The target is a DNA-binding protein with an H-NS-like C-terminal domain. Its binding site consists mostly of two loops in the C-terminal part, with adjoining strand and helix residues.

Target sequence: MATYKQLVAEKAALEAKLVEARATEVAGVIEQIQTLMAEYELTVDDLAPRRRRGRPAAGDKPKAAAKEKASLPAKYMDPKTGATWTGRGRAPAWLGKNRDKFLIPEA

The binder is an antibody Fv, numbered sequentially along each chain: VH: QVQLQESGPGLVKPSETLSLTCTVSGFSVSTAVIHWVRQAPGKGLEWLGVINGKGAAAYNTPFTSRLTISVDTSKNQFSLKLSSVTAADTAVYYCARKDPDDNVHWGQGTLVTVSS VL: EIVLTQSPDFQSVTPKEKVTITCRASQSVESNLHWYQQKPDQSPKLLIKHASTLVSGIPSRFSGSGSGTDFTLTINSLEAEDAATYYCQQDDSLLNTFGQGTKLEIK

In silico complex, binder last:
């Protein structure tokens, strides 16, 4: 019979798996979209919905800047799933209360 | 079906670099978590480090200056390099894969002897 | 560093007897404590994962209990084939550790 602590650990492990699975699936979809955009010479402005206000929000953030942020080196790692976190943005659920136990030591 | 096989030179001279590979099959390398563990003759198990399929690695504290773990996904290989070896680094070296259900699959291990 | 201390270091046991091996962690590892068996010239074999979950294919005479800092591996009726060295291992932190090992011999 699973203890409360065991159930909490299983939940955290499942949440880590979901995060990794979603990231992989989203990356694949983004690649497909980019391929189609290149094939048909579409821009972000072409995808933006038209509005009566007339001010499109699309295209004000360059994609290159987003990729550079996403390529920051990992600072934390979950040893069970291999998931990593750069230390920026919203903290993953798998860190729990004591994130220091997942910190990658510096040489 | 899951398989890991360590390979390396068997004999390494003191002060040189120990270099091993772990060739894997039966699972996705890109999402894998691989641990390296060694065992000196007649001694206990010593955890060396971990790497994921994207190349993020972490090392046991005594080894942070000498140990490098890496992955080559095109070859289904994980690699370990330990620099400046001494006789204390003589051991059987294992790679092990931990899956999402916390099951662990071990390689057979490879003995590396550090001797003049 | 999370230190795992096993007790005893060595035990000579008569077949059919109950064997208890303990593992004490220097700080809480919750239920992230696993038990391995290793026979001479073989790779370690996982017996118990997550403190108390018996691994598929492992005989039911093996069981594990505990949480936090104090853990126990029990062999309820020792068989000759159980002569081996037993290790506890924690993966609560990114930096894993093993206990020093407990060698069981058959009288």
């Amino acid at each position: 019979m699973a203890t409360y602590k065991q159930l909490v650990a299983e939940k955290a492990a499942l949440e880590a798996k979901l995060v990794e699975a979603r990231a992989t699936e989203v990356a694949g979809v983004i690649e497909q979209i980019q391929t189609l955009m290149a094939e048909y010479e579409l821009t972000v402005d072409d995808l933006a919905p038209r509005r009566r206000r007339g001010r499109p929000a699309a295209g004000d953030k360059p994609k290159a800047a987003a990729k550079e942020k996403a390529s920051l080196p990992a600072k934390y790692m979950d040893p069970k799933t291999g998931a990593t976190w750069t230390g920026r943005g919203r903290a993953p659920a798998w860190l729990g209360k004591n994130r220091d136990k997942f910190l990658i030591p510096e040489a | 079906q899951v398989q890991l096989q360590e390979s390396g030179p068997g004999l390494v001279k003191p002060s040189e670099t120990l270099s091993l590979t772990c060739t894997v099959s039966g699972f996705s390398v890109s999402t894998a978590v691989i641990h390296w563990v060694r065992q000196a003759p007649g001694k206990g198990l010593e955890w060396l480090g971990v790497i994921n399929g994207k190349g993020a690695a972490a090392y046991n504290t005594p080894f942070t200056s000498r140990l490098t773990i890496s992955v080559d996904t095109s070859k289904n290989q994980f690699s370990l390099k330990l620099s400046s070896v001494t006789a204390a680094d003589t051991a059987v070296y294992y790679c092990a894969r931990k899956d999402p259900d916390d099951n662990v699959h071990w390689g057979q291990g490879t003995l590396v002897t550090v001797s003049s | 560093e999370i230190v795992l201390t096993q007790s005893p270091d060595f035990q000579s046991v008569t077949p059919k007897e109950k064997v208890t091996i303990t593992c004490r962690a220097s700080q809480s590892v919750e239920s992230n404590l696993h038990w391995y068996q290793q026979k001479p010239d073989q790779s370690p074999k996982l017996l118990i994962k997550h403190a108390s979950t018996l691994v598929s294919g492992i005989p039911s005479r093996f069981s594990g209990s505990g949480s936090g800092t104090d853990f126990t591996l029990t062999i309820n009726s020792l068989e000759a084939e159980d002569a081996a060295t037993y290790y506890c291992q924690q993966d609560d932190s990114l930096l894993n550790t093993f206990g020093q090992g407990t060698k069981l011999e058959i009288k």

All structures and binding outcomes here are computed predictions, not measurements. Each variant is compared with its parent, the best design up to that point.

## Variant 1: light-chain N32E and S93R

For this binder, pairing light-chain N32E with S93R is predicted to help binding greatly. At position 32, a hydrogen bond to target K80 gives way to a salt bridge and packing. R93 rests against target K101 despite their like charges, and light-chain E30 gains a salt bridge to that lysine. Better charge pairing plausibly contributes, though neither substitution is isolated. Both are carried forward.

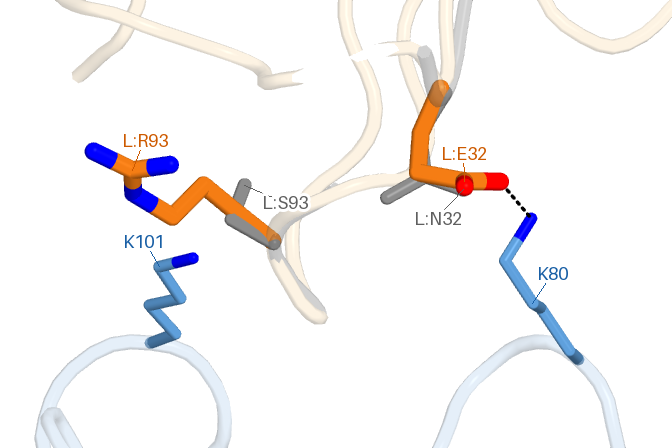
Light-chain N32E and S93R beside target K80 and K101, with old side chains gray, new ones orange and target residues blue. Only one of the repeated predictions is pictured each time, with dashes for its possible hydrogen bonds; the description keeps to bonds found in a majority of the models.

## Variant 2: light-chain R93E

Here light-chain R93E is examined. Predicted binding is sharply diminished by it. Glutamate might seem a natural partner for target K101, but it touches the lysine without forming a salt bridge. Light-chain E30 loses its bridge to K101 and light-chain D92 its packing there, suggesting that another acid disturbs an already acidic patch.

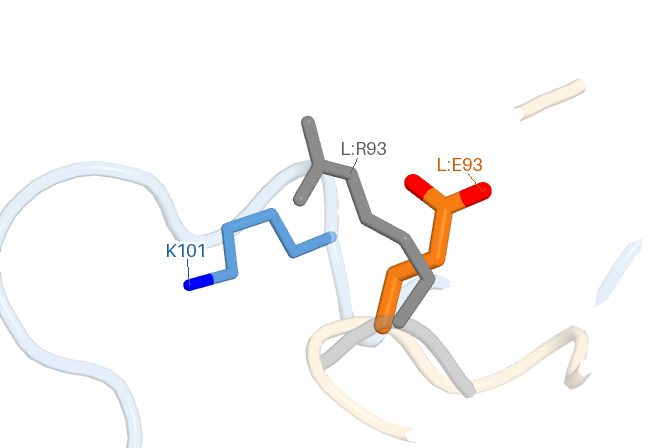
Light-chain R93E beside target K101.

## Variant 3: heavy-chain K98L, light-chain E32D and R93S

With these three substitutions applied, binding is expected to be reduced. Heavy-chain L98 still contacts target K80 and removes a nearby like charge. The shorter light-chain D32 keeps its salt bridge to K80 but loses the packing, while S93 still touches target K101. Shorter reach at the light-chain positions may outweigh the relief of repulsion.

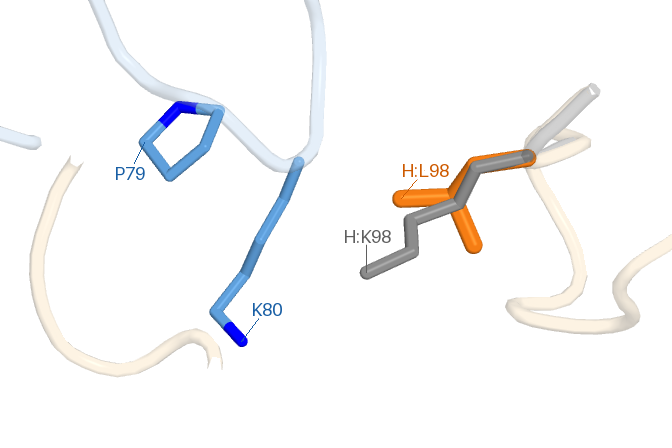
Heavy-chain K98L beside target P79 and K80.

## Variant 4: heavy-chain H35F and Y59P, light-chain R93L

The model suggests that this combination leaves affinity far lower than before, and it yields no reliable bound structure. In the parent, heavy-chain H35 hydrogen-bonds to the backbone of target P79, which a phenylalanine side chain cannot do. Proline may also distort CDR-H2, and leucine alters the contact with target K101, so the cause is unresolved.

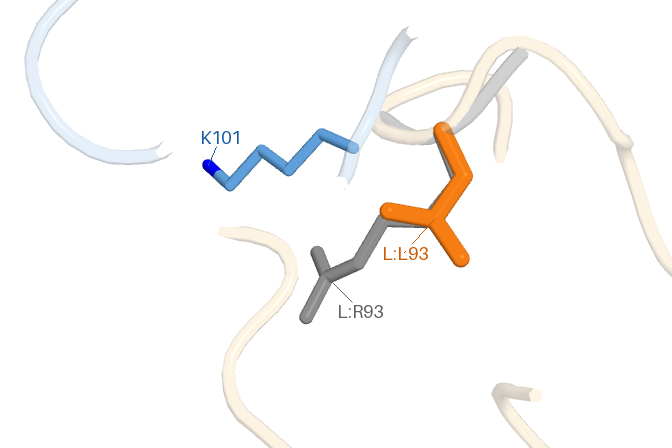
Light-chain R93L overlaid on the parent's pose, beside target K101.

## Variant 5: heavy-chain N52L, light-chain D92F and L94W

For this binder, the three substitutions severely hinder predicted binding, and the antibody cannot be placed with confidence. They remove the heavy-chain amide that bonds to the backbone of target G82 and a light-chain acid that pairs with target K101. Tryptophan may also crowd the hydrophobic patch occupied by light-chain L94.

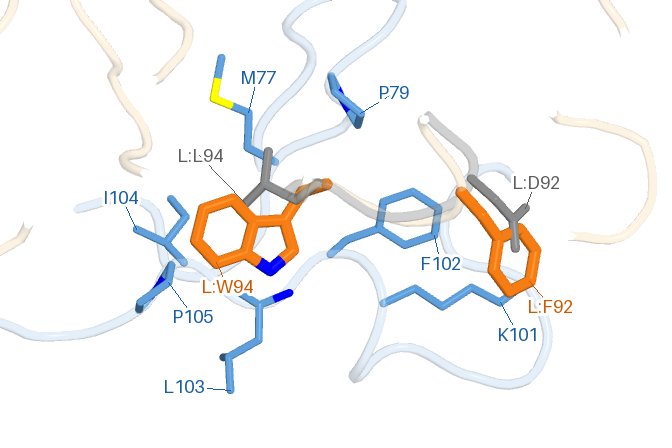
Light-chain D92F and L94W overlaid on the parent's pose, near target M77, P79, K101, F102 and I104.

## Variant 6: heavy-chain D102E

Here heavy-chain D102E is examined. Modelled binding is enhanced by it. The CDR-H3 aspartate only grazes target K80, whereas glutamate lies against it and forms a salt bridge. One extra methylene apparently brings the same charge within reach, alongside light-chain E32 and D91. The substitution is carried forward.

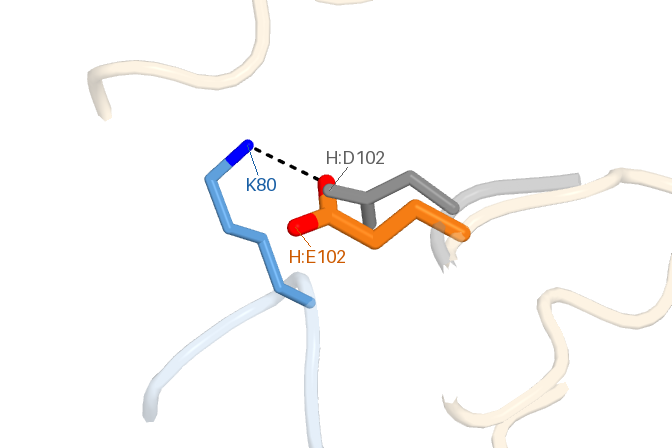
Heavy-chain D102E beside target K80.

## Variant 7: heavy-chain V50F

With heavy-chain V50F applied, predicted binding is greatly reduced. Valine contacts target M77, and phenylalanine reaches P79 as well. However, heavy-chain H35 loses its hydrogen bond and packing with P79, and heavy-chain A58 leaves target I104. The ring seems to displace useful neighbours, a cost that a new contact between heavy-chain A56 and M77 does not repay.

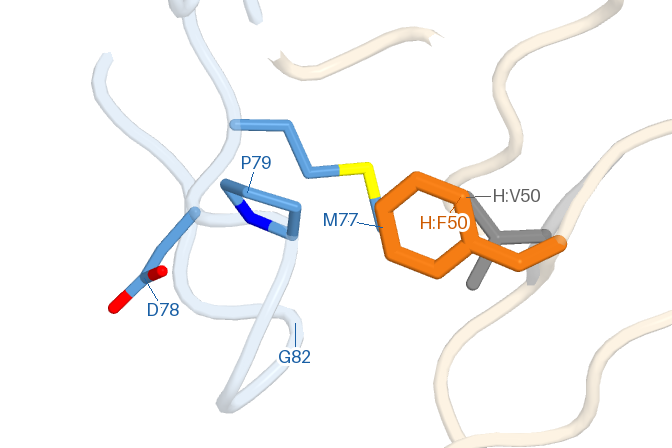
Heavy-chain V50F near target M77, D78, P79 and G82.

## Variant 8: light-chain E32D and L94F

The model suggests that light-chain E32D with L94F leaves affinity much lower. D32 retains its contacts with target K80, but F94 trades target P79 for P105 and the antibody shifts. Heavy-chain E102 loses its hold on K80, and heavy-chain N52 separates from target M77. The larger ring may drive the shift, although the two effects are not separated.

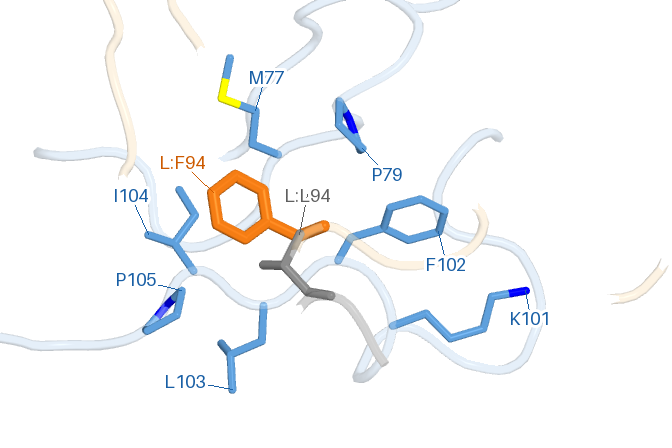
Light-chain L94F near target M77, P79, F102, I104 and P105.

## Variant 9: heavy-chain I51V, A56E and Y59A

For this binder, these CDR-H2 substitutions are predicted to help binding. Where A56 hardly reaches the target, E56 packs against target T84 and hydrogen-bonds to it. Positions 51 and 59 remain peripheral. Heavy-chain V33 also gains contact with target G82, and heavy-chain T64 with target P105 and E106. The new hydrogen bond is a plausible contributor, but credit belongs to the set, which is carried forward.

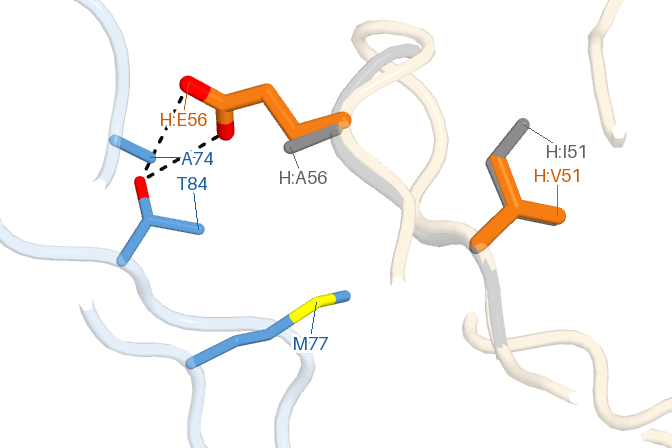
Heavy-chain A56E and I51V near target A74, M77 and T84.

## Variant 10: heavy-chain V33K and K98Y, light-chain L94R

Here three substitutions are examined together. Computed binding is strongly diminished, and no dependable complex emerges. In the parent, heavy-chain V33 sits against target T81 and G82, heavy-chain K98 against target K80, and light-chain L94 among hydrophobic target residues. Long, charged side chains probably fit poorly at 33 and 94, while the tyrosine's share is unknown.

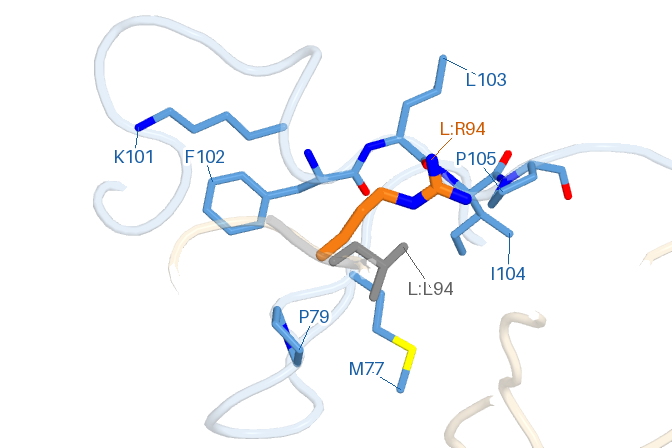
Light-chain L94R overlaid on the parent's pose, near target M77, P79, F102 and I104.

## Variant 11: heavy-chain K98I, light-chain H34L

With both substitutions applied, binding is expected to be roughly maintained. Both positions loosen their contact with target K80, which loses packing from light-chain E32 but gains it from heavy-chain V33. Neither original side chain appears essential, though compensation is possible. The parent is retained.

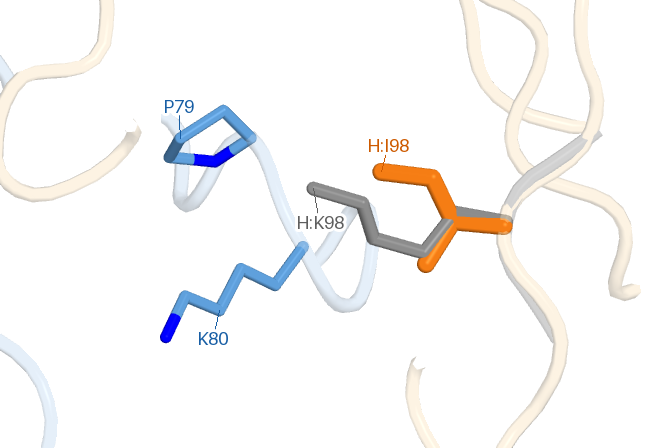
Heavy-chain K98I beside target P79 and K80.

## Variant 12: heavy-chain N52R

The model suggests that heavy-chain N52R leaves affinity far below the parent's. Arginine preserves the contacts with target M77 and G82 and adds a hydrogen bond to target T84. Meanwhile, heavy-chain E56 loses its own bond to T84, and heavy-chain V33 no longer meets G82. Arginine may compete with its neighbours, but the contacts do not fully explain so large a drop.

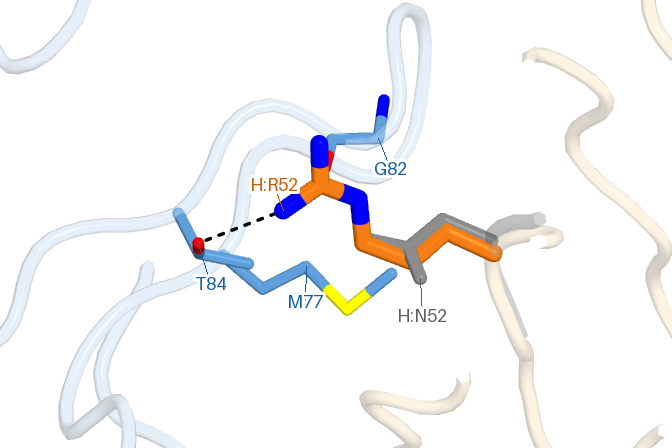
Heavy-chain N52R near target M77, G82 and T84.

## Variant 13: heavy-chain V33L and E56V, light-chain D92Y

For this binder, the combination greatly hinders modelled binding. Heavy-chain L33 keeps the same partners, but V56 cannot hydrogen-bond to target T84, and light-chain Y92 gives up the salt bridge to target K101. Heavy-chain H35 and V50 also disengage from target P79 and M77, respectively. Lost polar pairing and added bulk may both contribute.

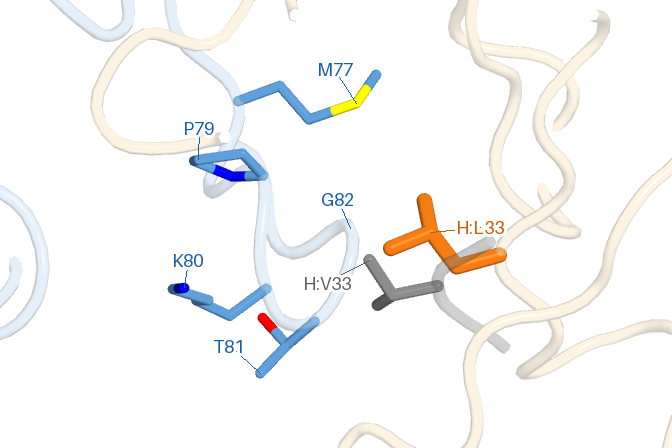
Heavy-chain V33L near target M77, P79, K80, T81 and G82.

## Variant 14: light-chain L94W

Here light-chain L94W is examined alone. Predicted binding is severely diminished by it, with no trustworthy bound arrangement. The parent's leucine nestles among target M77, P79, F102 and I104, while its backbone hydrogen-bonds to that of target K101. Tryptophan is probably too large, consistent with the shift in the variant containing L94F.

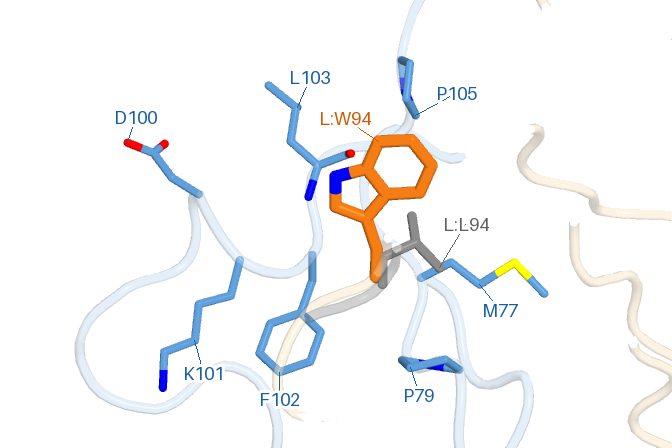
Light-chain L94W overlaid on the parent's pose, near target M77, P79, K101 and F102.

## Variant 15: light-chain R93G

With light-chain R93G applied, computed binding is much reduced. Glycine only brushes target K101, where arginine packs against it. Light-chain E30 loses its salt bridge to K101, and light-chain E32 its packing against target K80. Arginine's long side chain may support the local loop arrangement, whereas glycine removes packing and adds flexibility.

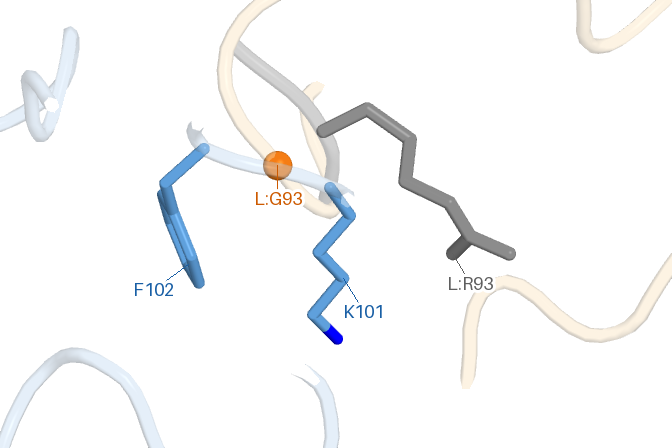
Light-chain R93G beside target K101 and F102.

## Variant 16: light-chain D92Y

The model suggests that light-chain D92Y leaves affinity lower than before. Tyrosine still touches target K101 but cannot form aspartate's salt bridge. The antibody shifts, and light-chain E30 loses its bridge too. Packing alone apparently does not replace charge pairing at this lysine.

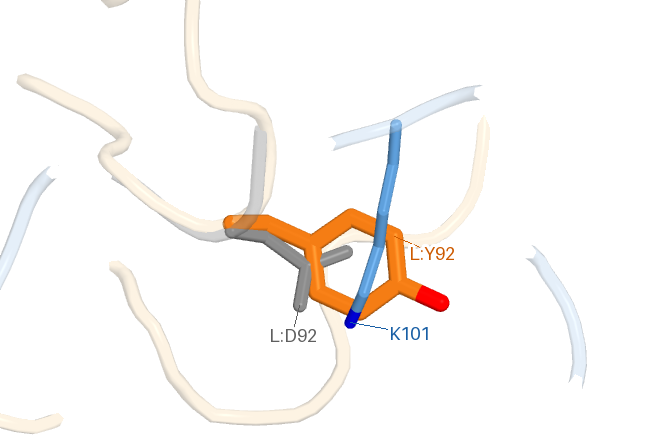
Light-chain D92Y beside target K101.

## Final design and target preferences

Variant 9 is the best design, with a confidently modelled interface and far better predicted binding than the start. It carries heavy-chain I51V, A56E, Y59A and D102E, and light-chain N32E and S93R.

Final sequence: VH: QVQLQESGPGLVKPSETLSLTCTVSGFSVSTAVIHWVRQAPGKGLEWLGVVNGKGEAAANTPFTSRLTISVDTSKNQFSLKLSSVTAADTAVYYCARKDPDENVHWGQGTLVTVSS VL: EIVLTQSPDFQSVTPKEKVTITCRASQSVESELHWYQQKPDQSPKLLIKHASTLVSGIPSRFSGSGSGTDFTLTINSLEAEDAATYYCQQDDRLLNTFGQGTKLEIK

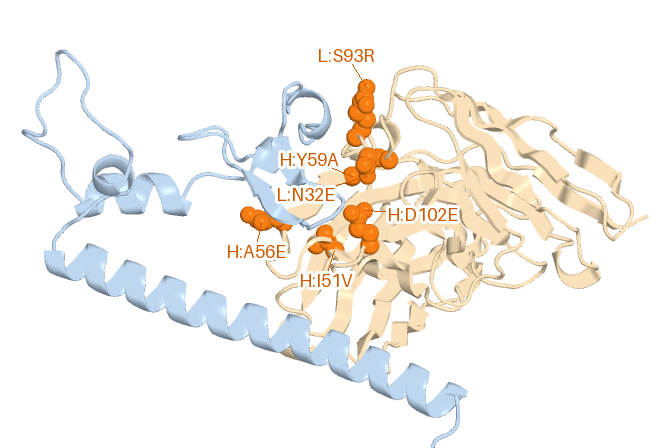
The final complex, with the target pale blue, the binder pale orange and side chains that differ from the start as orange spheres.

The predictions favor well-placed acids around two target lysines. K80 pairs with light-chain E32 and D91 and heavy-chain E102, where glutamate's reach is preferred to aspartate's. K101 pairs with light-chain E30 and D92, yet light-chain 93 favors arginine over glutamate or glycine, so charge alone is an incomplete guide.

Elsewhere, they favor modest hydrophobic side chains: leucine at light-chain 94 against target M77, P79, F102 and I104, and valine at heavy-chain 50 against M77. Polar heavy-chain H35 and N52 bond to the target backbone at P79 and G82, and heavy-chain E56 to target T84, although H35 and E56 are only tested in combinations. The changes to avoid are aromatic bulk at heavy-chain 50 or light-chain 94, arginine at heavy-chain 52, and loss of the acid at light-chain 92.